Designing a minibinder against an antibiotic biosynthesis monooxygenase

Target sequence (possibly one domain of the protein): MYSLQIEHQVRDFSMWRQAFDSDPLDRAGSGVRSFRIYRPVGDDYVMIELDFETQEAAVMFLARLEEEVWSSGGAAAPALVGTPETRIVEIVENTTVAW

Starting binder sequence: SEDWTEEEFVERFARFRREHGASLSRAGRRELALIAVLIRYGDALRRESPPRAAERLRETFFRVGRALFRRLIEAHRQ

Structure prediction before any mutation:
């Protein structure tokens, strides 16, 4: 399992969330199996993790994000500020601790 | 299906883009742009003198880009 990790500044989290929820690249059809959204408390910044079964799927989705979403200017990424930082990593373990 | 080296792939892609890029459909131009992005990410990893994991990731960018380019060439022949 692999994760595409993305982080960037946003103009407004709610504006970003609406764009994310519109799912312009069809996350399920693109191979996203699960995702997580984080932000620092009191900051207009997002950190996202998108999980894939293969590294190839993560690589392809990242290329589509840049070409079809981030490079569109204001249409598909209206809340984006600056250039996203990205990383593709292997998920070695993903465990829920019972309590 | 054949195995261009990364250098052959990049060179063939650059030539195809010069010779045919303006005549492609909108979908074909989007495919060109995706391939260019895959090459750019792979090339950036090469420059950073990376550990083995980054080398494998670099190879994946080029493998996906090469596979997409082969499909684009085949579609263009029609």
């Amino acid at each position: 399992m692999y994760s595409l990790q993305i982080e960037h500044q946003v103009r407004d989290f709610s504006m970003w969330r609406q764009a994310f929820d519109s799912d312009p690249l069809d996350r399920a059809g693109s191979g996203v199996r699960s995702f997580r959204i984080y932000r620092p408390v009191g900051d207009d910044y997002v950190m996202i993790e998108l999980d894939f079964e293969t590294q190839e799927a993560a690589v392809m989705f990242l290329a589509r994000l840049e070409e079809e979403v981030w490079s569109s200017g204001g249409a598909a990424a209206p809340a984006l500020v600056g250039t996203p930082e990205t990383r593709i990593v292997e998920i070695v373990e993903n465990t829920t601790v019972a309590w | 299906s054949e195995d261009w080296t990364e250098e052959e792939f990049v060179e063939r892609f650059a030539r195809f883009r010069r010779e045919h890029g303006a005549s492609l459909s909108r979908a074909g131009r989007r495919e060109l742009a995706l391939i260019a992005v895959l090459i750019r990410y792979g090339d950036a990893l090469r420059r950073e003198s990376p550990p083995r994991a980054a080398e494998r990731l670099r190879e994946t960018f080029f493998r996906v880009g090469r596979a997409l380019f082969r499909r684009l060439i085949e579609a263009h022949r029609q």

The 78-residue binder uses its second and third helices to cover a mostly helical site on the target. There, hydrophobic Val59, Leu62 and Ala63 lie among polar Gln55, Glu56, Arg64, Glu66 and Glu67, with Ile88 on a nearby strand. All structures and effects on binding come from a computer model, not from measurement. Each step mutates the reference, meaning the best binder so far.

1. What does p.Arg40Gln + p.Leu57Met do to the starting design? Binder Arg40 forms a salt bridge with target Glu66, and binder Leu57 rests against target Gln55 and Ile88. The variant underperforms in silico, and the model cannot place it reliably on the target. Glutamine lacks the charge for a salt bridge, and methionine is more flexible than leucine, so either mutation could be responsible.

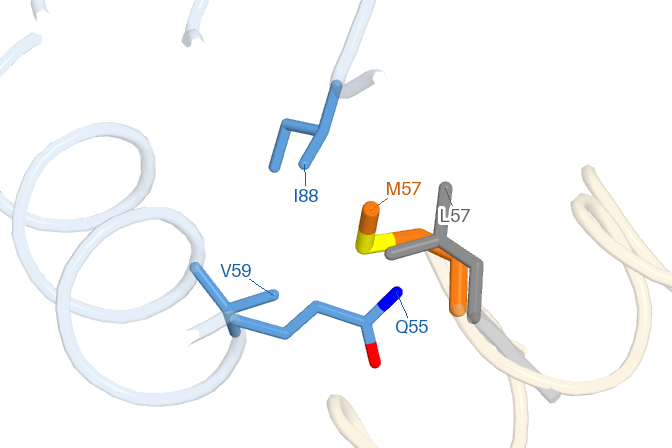
p.Leu57Met is overlaid on the reference pose near target Gln55, Val59 and Ile88, with the old side chain gray, the new one orange and target residues blue. Here and below, any dashes link polar atoms that lie close in one sampled model; the text goes by what most predictions agree on, which may be fewer bonds.

2. How does the charge reversal p.Arg63Asp fare? On the third helix, binder Arg63 makes a salt bridge with target Glu56. Predicted affinity is essentially unchanged, and the reference stays. Asp63 has no lasting contact with the target, which suggests that this bridge contributes little, perhaps because water competes for both charges.

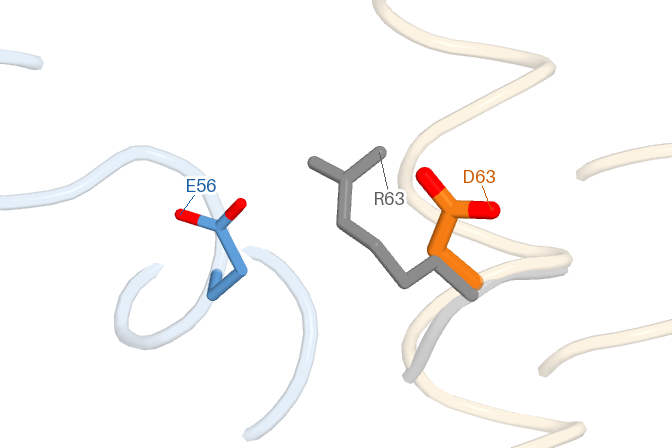
p.Arg63Asp is shown with target Glu56.

3. What follows from p.Thr60Glu + p.Phe61Tyr? Binder Thr60 hydrogen-bonds to target Gln55 and fits against Gln55, Glu56 and Val59, while binder Phe61 touches target Val59 and Leu62. Together the mutations are expected to reduce affinity. No dependable pose emerges. A longer, acidic side chain beside target Glu56 is a plausible problem, though this step cannot separate it from the tyrosine.

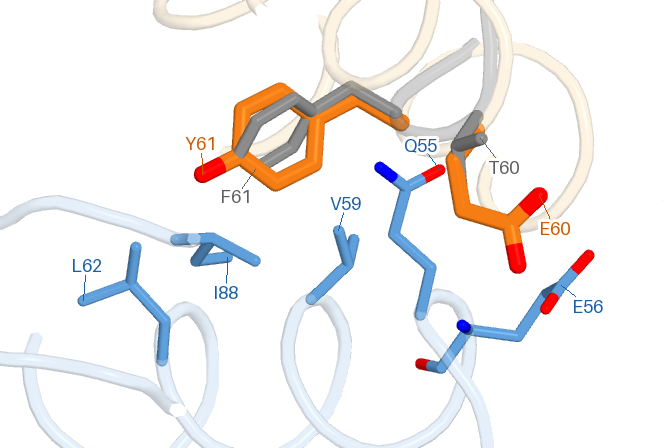
p.Thr60Glu + p.Phe61Tyr is overlaid on the reference pose near target Gln55, Glu56, Val59, Leu62 and Ile88.

4. Where does p.Thr5Ser + p.Tyr41Leu lead? Binder Thr5 lies in a loop without steady target contact, whereas binder Tyr41, on the second helix, leans on target Leu62 and Glu66 and hydrogen-bonds to the latter. This pair underperforms the reference in silico. Its binding mode is uncertain. Leucine cannot supply that hydrogen bond, making it the likelier cause, but an effect of Ser5 is not excluded.

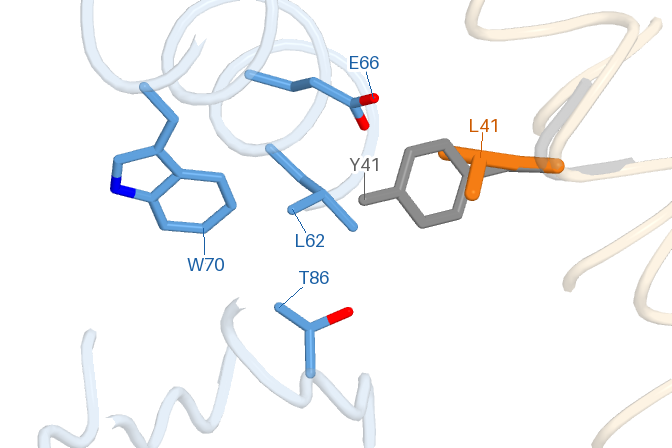
p.Tyr41Leu is overlaid on the reference pose near target Leu62, Glu66, Trp70 and Thr86.

5. What happens with p.Leu34Val + p.Phe61Tyr? Binder Leu34 lies against target Ala63, Arg64 and Glu67, and binder Phe61 against target Val59 and Leu62. The combination outperforms the starting design in silico and becomes the reference. Val34 keeps target Arg64 and Glu67, and Tyr61 keeps only target Val59. Elsewhere, binder Arg30 now reaches target Glu68, and binder Val64 meets target Met60. A shorter side chain at 34 may let the helices settle differently, although neither mutation is tested alone.

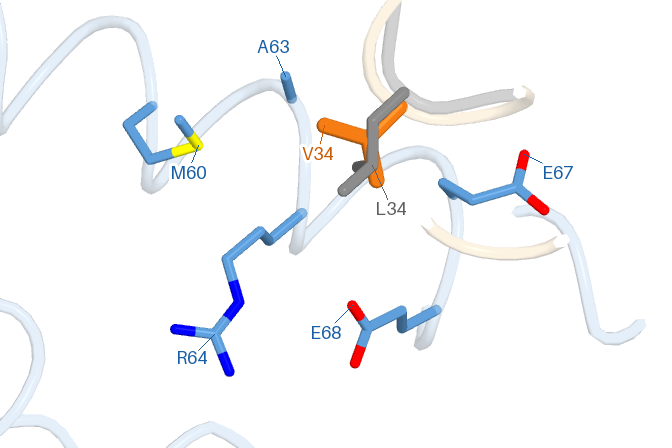
p.Leu34Val is shown with target Met60, Ala63, Arg64, Glu67 and Glu68.

6. How does the interface respond to p.Val37Trp + p.Tyr41His? Binder Val37 sits against target Ala63 and Glu66, and one helical turn along, binder Tyr41 contacts target Leu62 and Glu66. Computed affinity falls sharply. The model finds no convincing arrangement for the complex. Tryptophan may be too bulky for valine's place, and histidine may be too short to reproduce tyrosine's hydrogen bond.

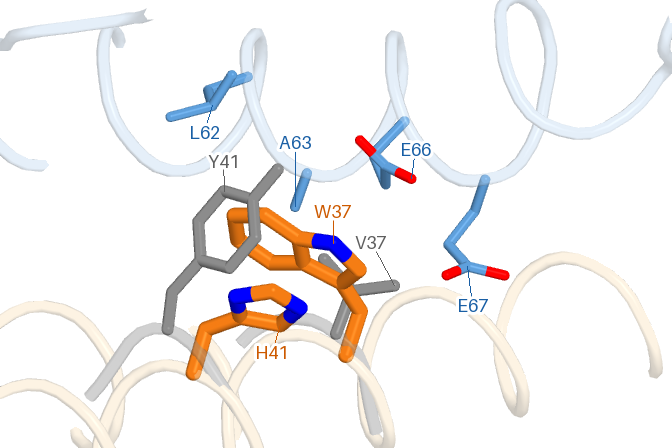
p.Val37Trp + p.Tyr41His is shown with target Leu62, Ala63, Glu66 and Glu67.

7. What is the effect of p.Ala33Tyr + p.Leu57Arg? In the reference, binder Ala33 touches target Glu67, and binder Leu57 touches target Gln55. The variant underperforms by a wide margin in silico. With no trustworthy pose, the explanation is tentative: a ring may crowd the space that alanine's methyl group fills, and arginine puts a charge where a hydrophobic side chain sat.

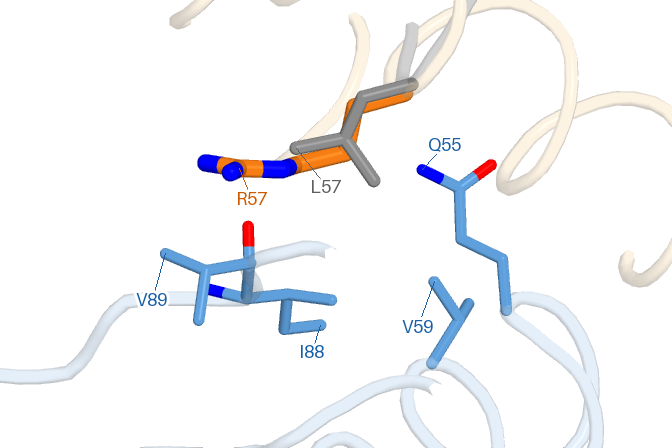
p.Leu57Arg is overlaid on the reference pose near target Gln55, Val59, Ile88 and Val89.

8. Does p.Glu7Asp make a difference? Binder Glu7 belongs to the first helix and has no stable contact with the target. The mutation is expected to reduce affinity. Asp7 makes no such contact either, so the interface does not explain the result. Aspartate generally suits helices less well than glutamate, which might affect the binder's own fold.

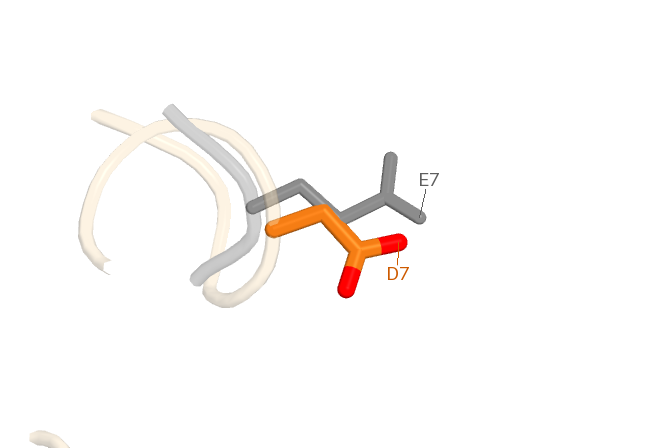
p.Glu7Asp is shown with no target residue close enough to draw.

9. What comes of p.Val37Asp on its own? Binder Val37 provides a compact nonpolar surface against target Ala63 and Glu66. A large loss of affinity is predicted, and the binder's position becomes uncertain. Aspartate is similar in size, so chemistry is the likely issue: it removes hydrophobic packing and brings a negative charge close to target Glu66 and Glu67.

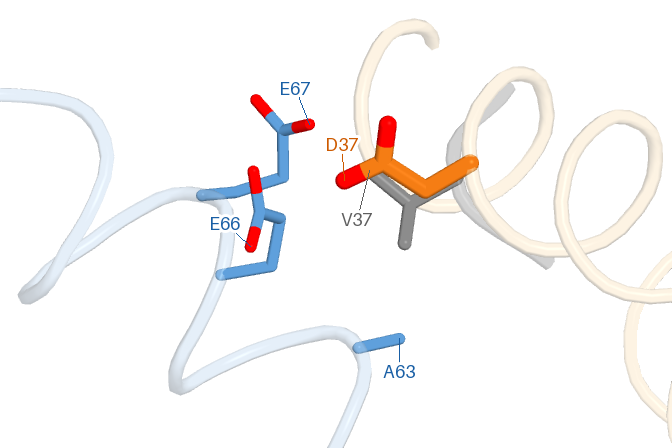
p.Val37Asp is shown with target Ala63, Glu66 and Glu67.

10. How does p.Ala33Lys compare with the reference? The small binder Ala33 lies directly against target Glu67. In silico, the lysine variant underperforms. It yields no reliable pose, even though the two charges could in principle attract. Space may matter more than charge here, which would also fit the tyrosine in step 7.

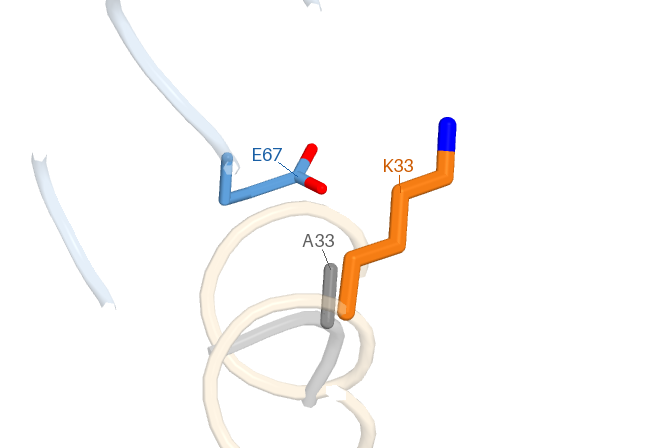
p.Ala33Lys is shown with target Glu67.

11. What does p.Glu59Gln change? Binder Glu59 is on the third helix but does not consistently touch the target. The mutation is expected to enhance affinity, and the reference now includes it. Gln59 also makes no steady target contact, so no direct interaction accounts for the gain. Removing a negative charge may ease long-range repulsion from this glutamate-rich site, but the neutral result of step 2 cautions against a simple net-charge rule.

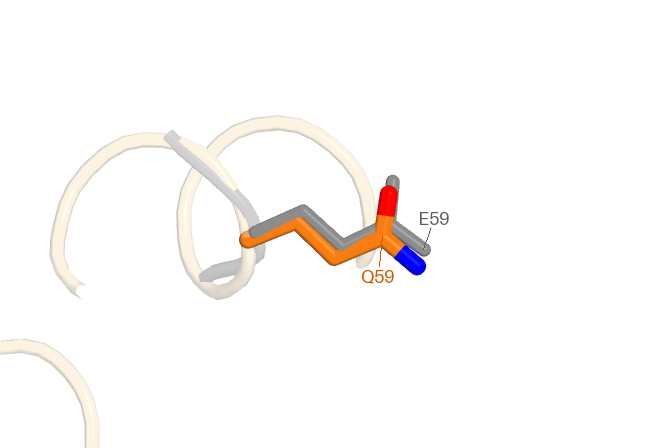
p.Glu59Gln is shown with no target residue near enough to appear.

12. What results from the larger rings of p.Leu57Tyr + p.Tyr61Trp? Binder Leu57 now contacts target Gln55 and Ile88, and binder Tyr61 contacts target Val59. The reference outperforms this variant in silico. Tyr57 keeps both partners, and Trp61 adds target Leu62 to Val59, but binder Tyr41 loses its hold on Leu62. The extra bulk may simply displace existing packing, with neither mutation singled out as the cause.

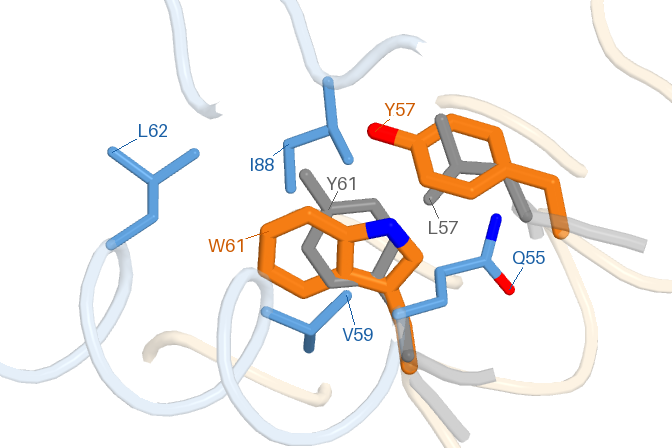
p.Leu57Tyr + p.Tyr61Trp is shown with target Gln55, Val59, Leu62 and Ile88.

13. How does p.Val37Ala + p.Arg63Lys turn out? Binder Val37 nestles against target Ala63 and Glu66, while binder Arg63 pairs with target Glu56. These mutations are expected to reduce affinity greatly. Lys63 preserves the salt bridge, and Ala37 touches target Ala63 and Glu67 but no longer Glu66. Since position 63 tolerates even aspartate in step 2, underfilling at position 37 is the more probable explanation, though it is not isolated here.

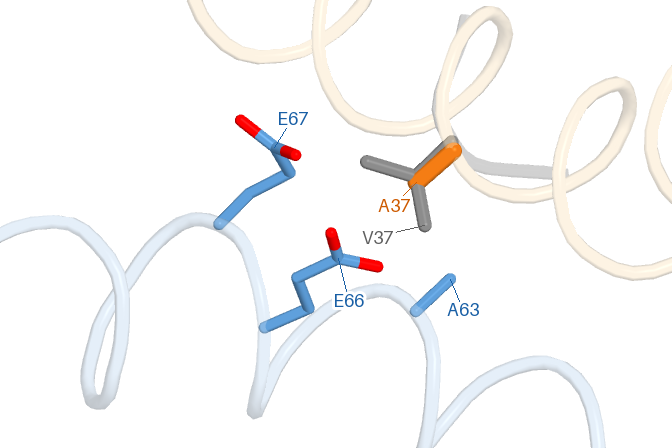
p.Val37Ala is shown with target Ala63, Glu66 and Glu67.

14. Does p.Arg56Lys matter? Binder Arg56, on the third helix, only grazes target Gln55. The substitution underperforms in silico. Lys56 keeps the positive charge and the same faint contact, so the contacts offer no explanation for the loss.

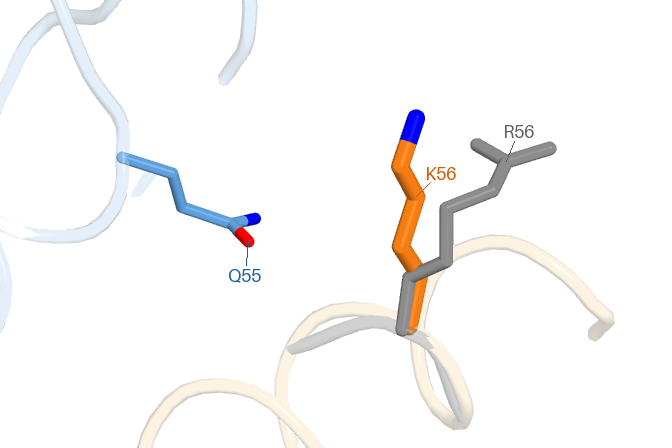
p.Arg56Lys is shown with target Gln55.

15. What about p.Tyr41Arg? Binder Tyr41 presses on target Leu62 and Glu66 and donates a hydrogen bond to Glu66. The arginine variant outperforms the reference in silico and takes its place. Arg41 still lies against target Leu62, forms a salt bridge with Glu66, and adds a hydrogen bond to Thr86 on a target strand. Its long aliphatic stem and charged tip appear to suit this mixed surface. The shorter leucine and histidine of steps 4 and 6, each tried with another mutation, probably cannot offer both packing and polar reach.

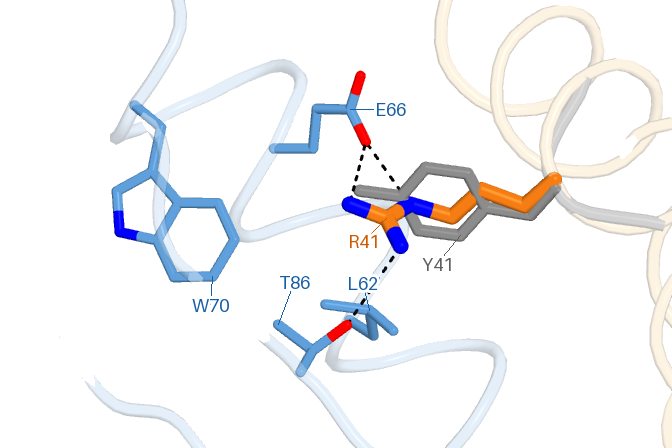
p.Tyr41Arg is shown with target Leu62, Glu66, Trp70 and Thr86.

16. What does p.Ala33His do? Binder Ala33 still sits against target Glu67. Histidine is expected to reduce affinity substantially, and the model cannot settle on a pose. Along with the lysine and tyrosine variants, this suggests that the helices approach too closely here for a large side chain.

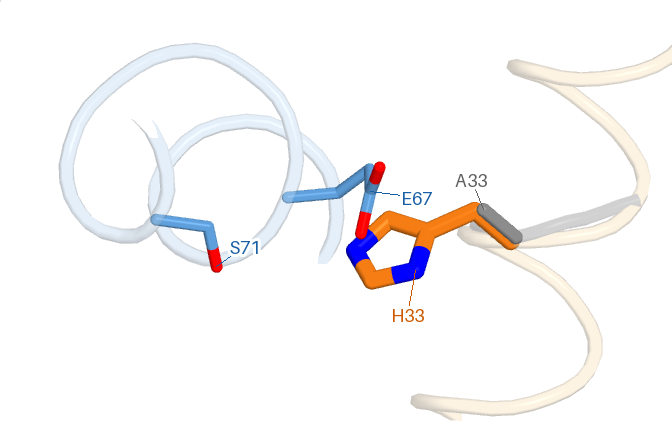
p.Ala33His is overlaid on the reference pose near target Glu67 and Ser71.

The best design overall comes from step 15 and carries p.Leu34Val + p.Tyr41Arg + p.Glu59Gln + p.Phe61Tyr. It far outperforms the starting binder in silico, and its interface is modelled with confidence.

Final binder sequence: SEDWTEEEFVERFARFRREHGASLSRAGRRELAVIAVLIRRGDALRRESPPRAAERLRQTYFRVGRALFRRLIEAHRQ

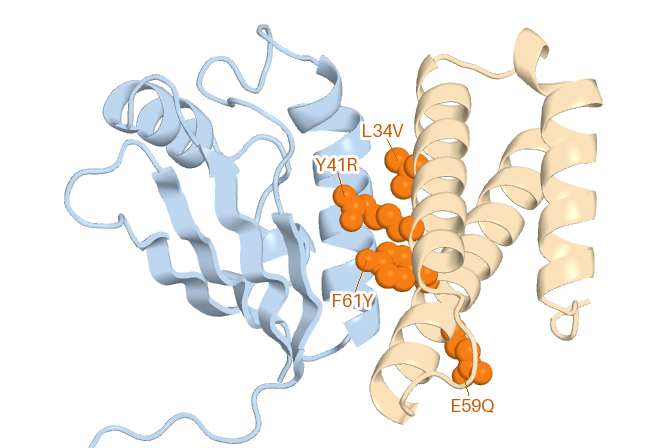
The whole final complex is shown with the target pale blue, the binder pale orange and side chains that differ from the start as orange spheres.

For this target, the predictions favor compact side chains where the binder's second helix crosses target Ala63 to Glu67: alanine at 33, valine at 37, and valine at 34, the last supported only together with Tyr61. Around target Glu66, they favor arginine at binder position 41, which also reaches target Leu62 and Thr86, alongside the retained Arg40. Binder Leu38, Leu57, Thr60, Tyr61, Val64 and Leu68 complete the packing over target Gln55, Glu56, Val59, Met60, Ala63 and Ile88, and binder Glu31 pairs with target Arg64, although none of these is tested alone. The salt bridge from binder Arg63 appears dispensable.

The predictions argue against large residues at binder position 33, an acid at 37 and, less directly, shrinking or enlarging 37 or adding bulk at 57 and 61 together. Away from the main contacts, they favor Gln59 and keeping Glu7 and Arg56, so even a conservative mutation there deserves checking.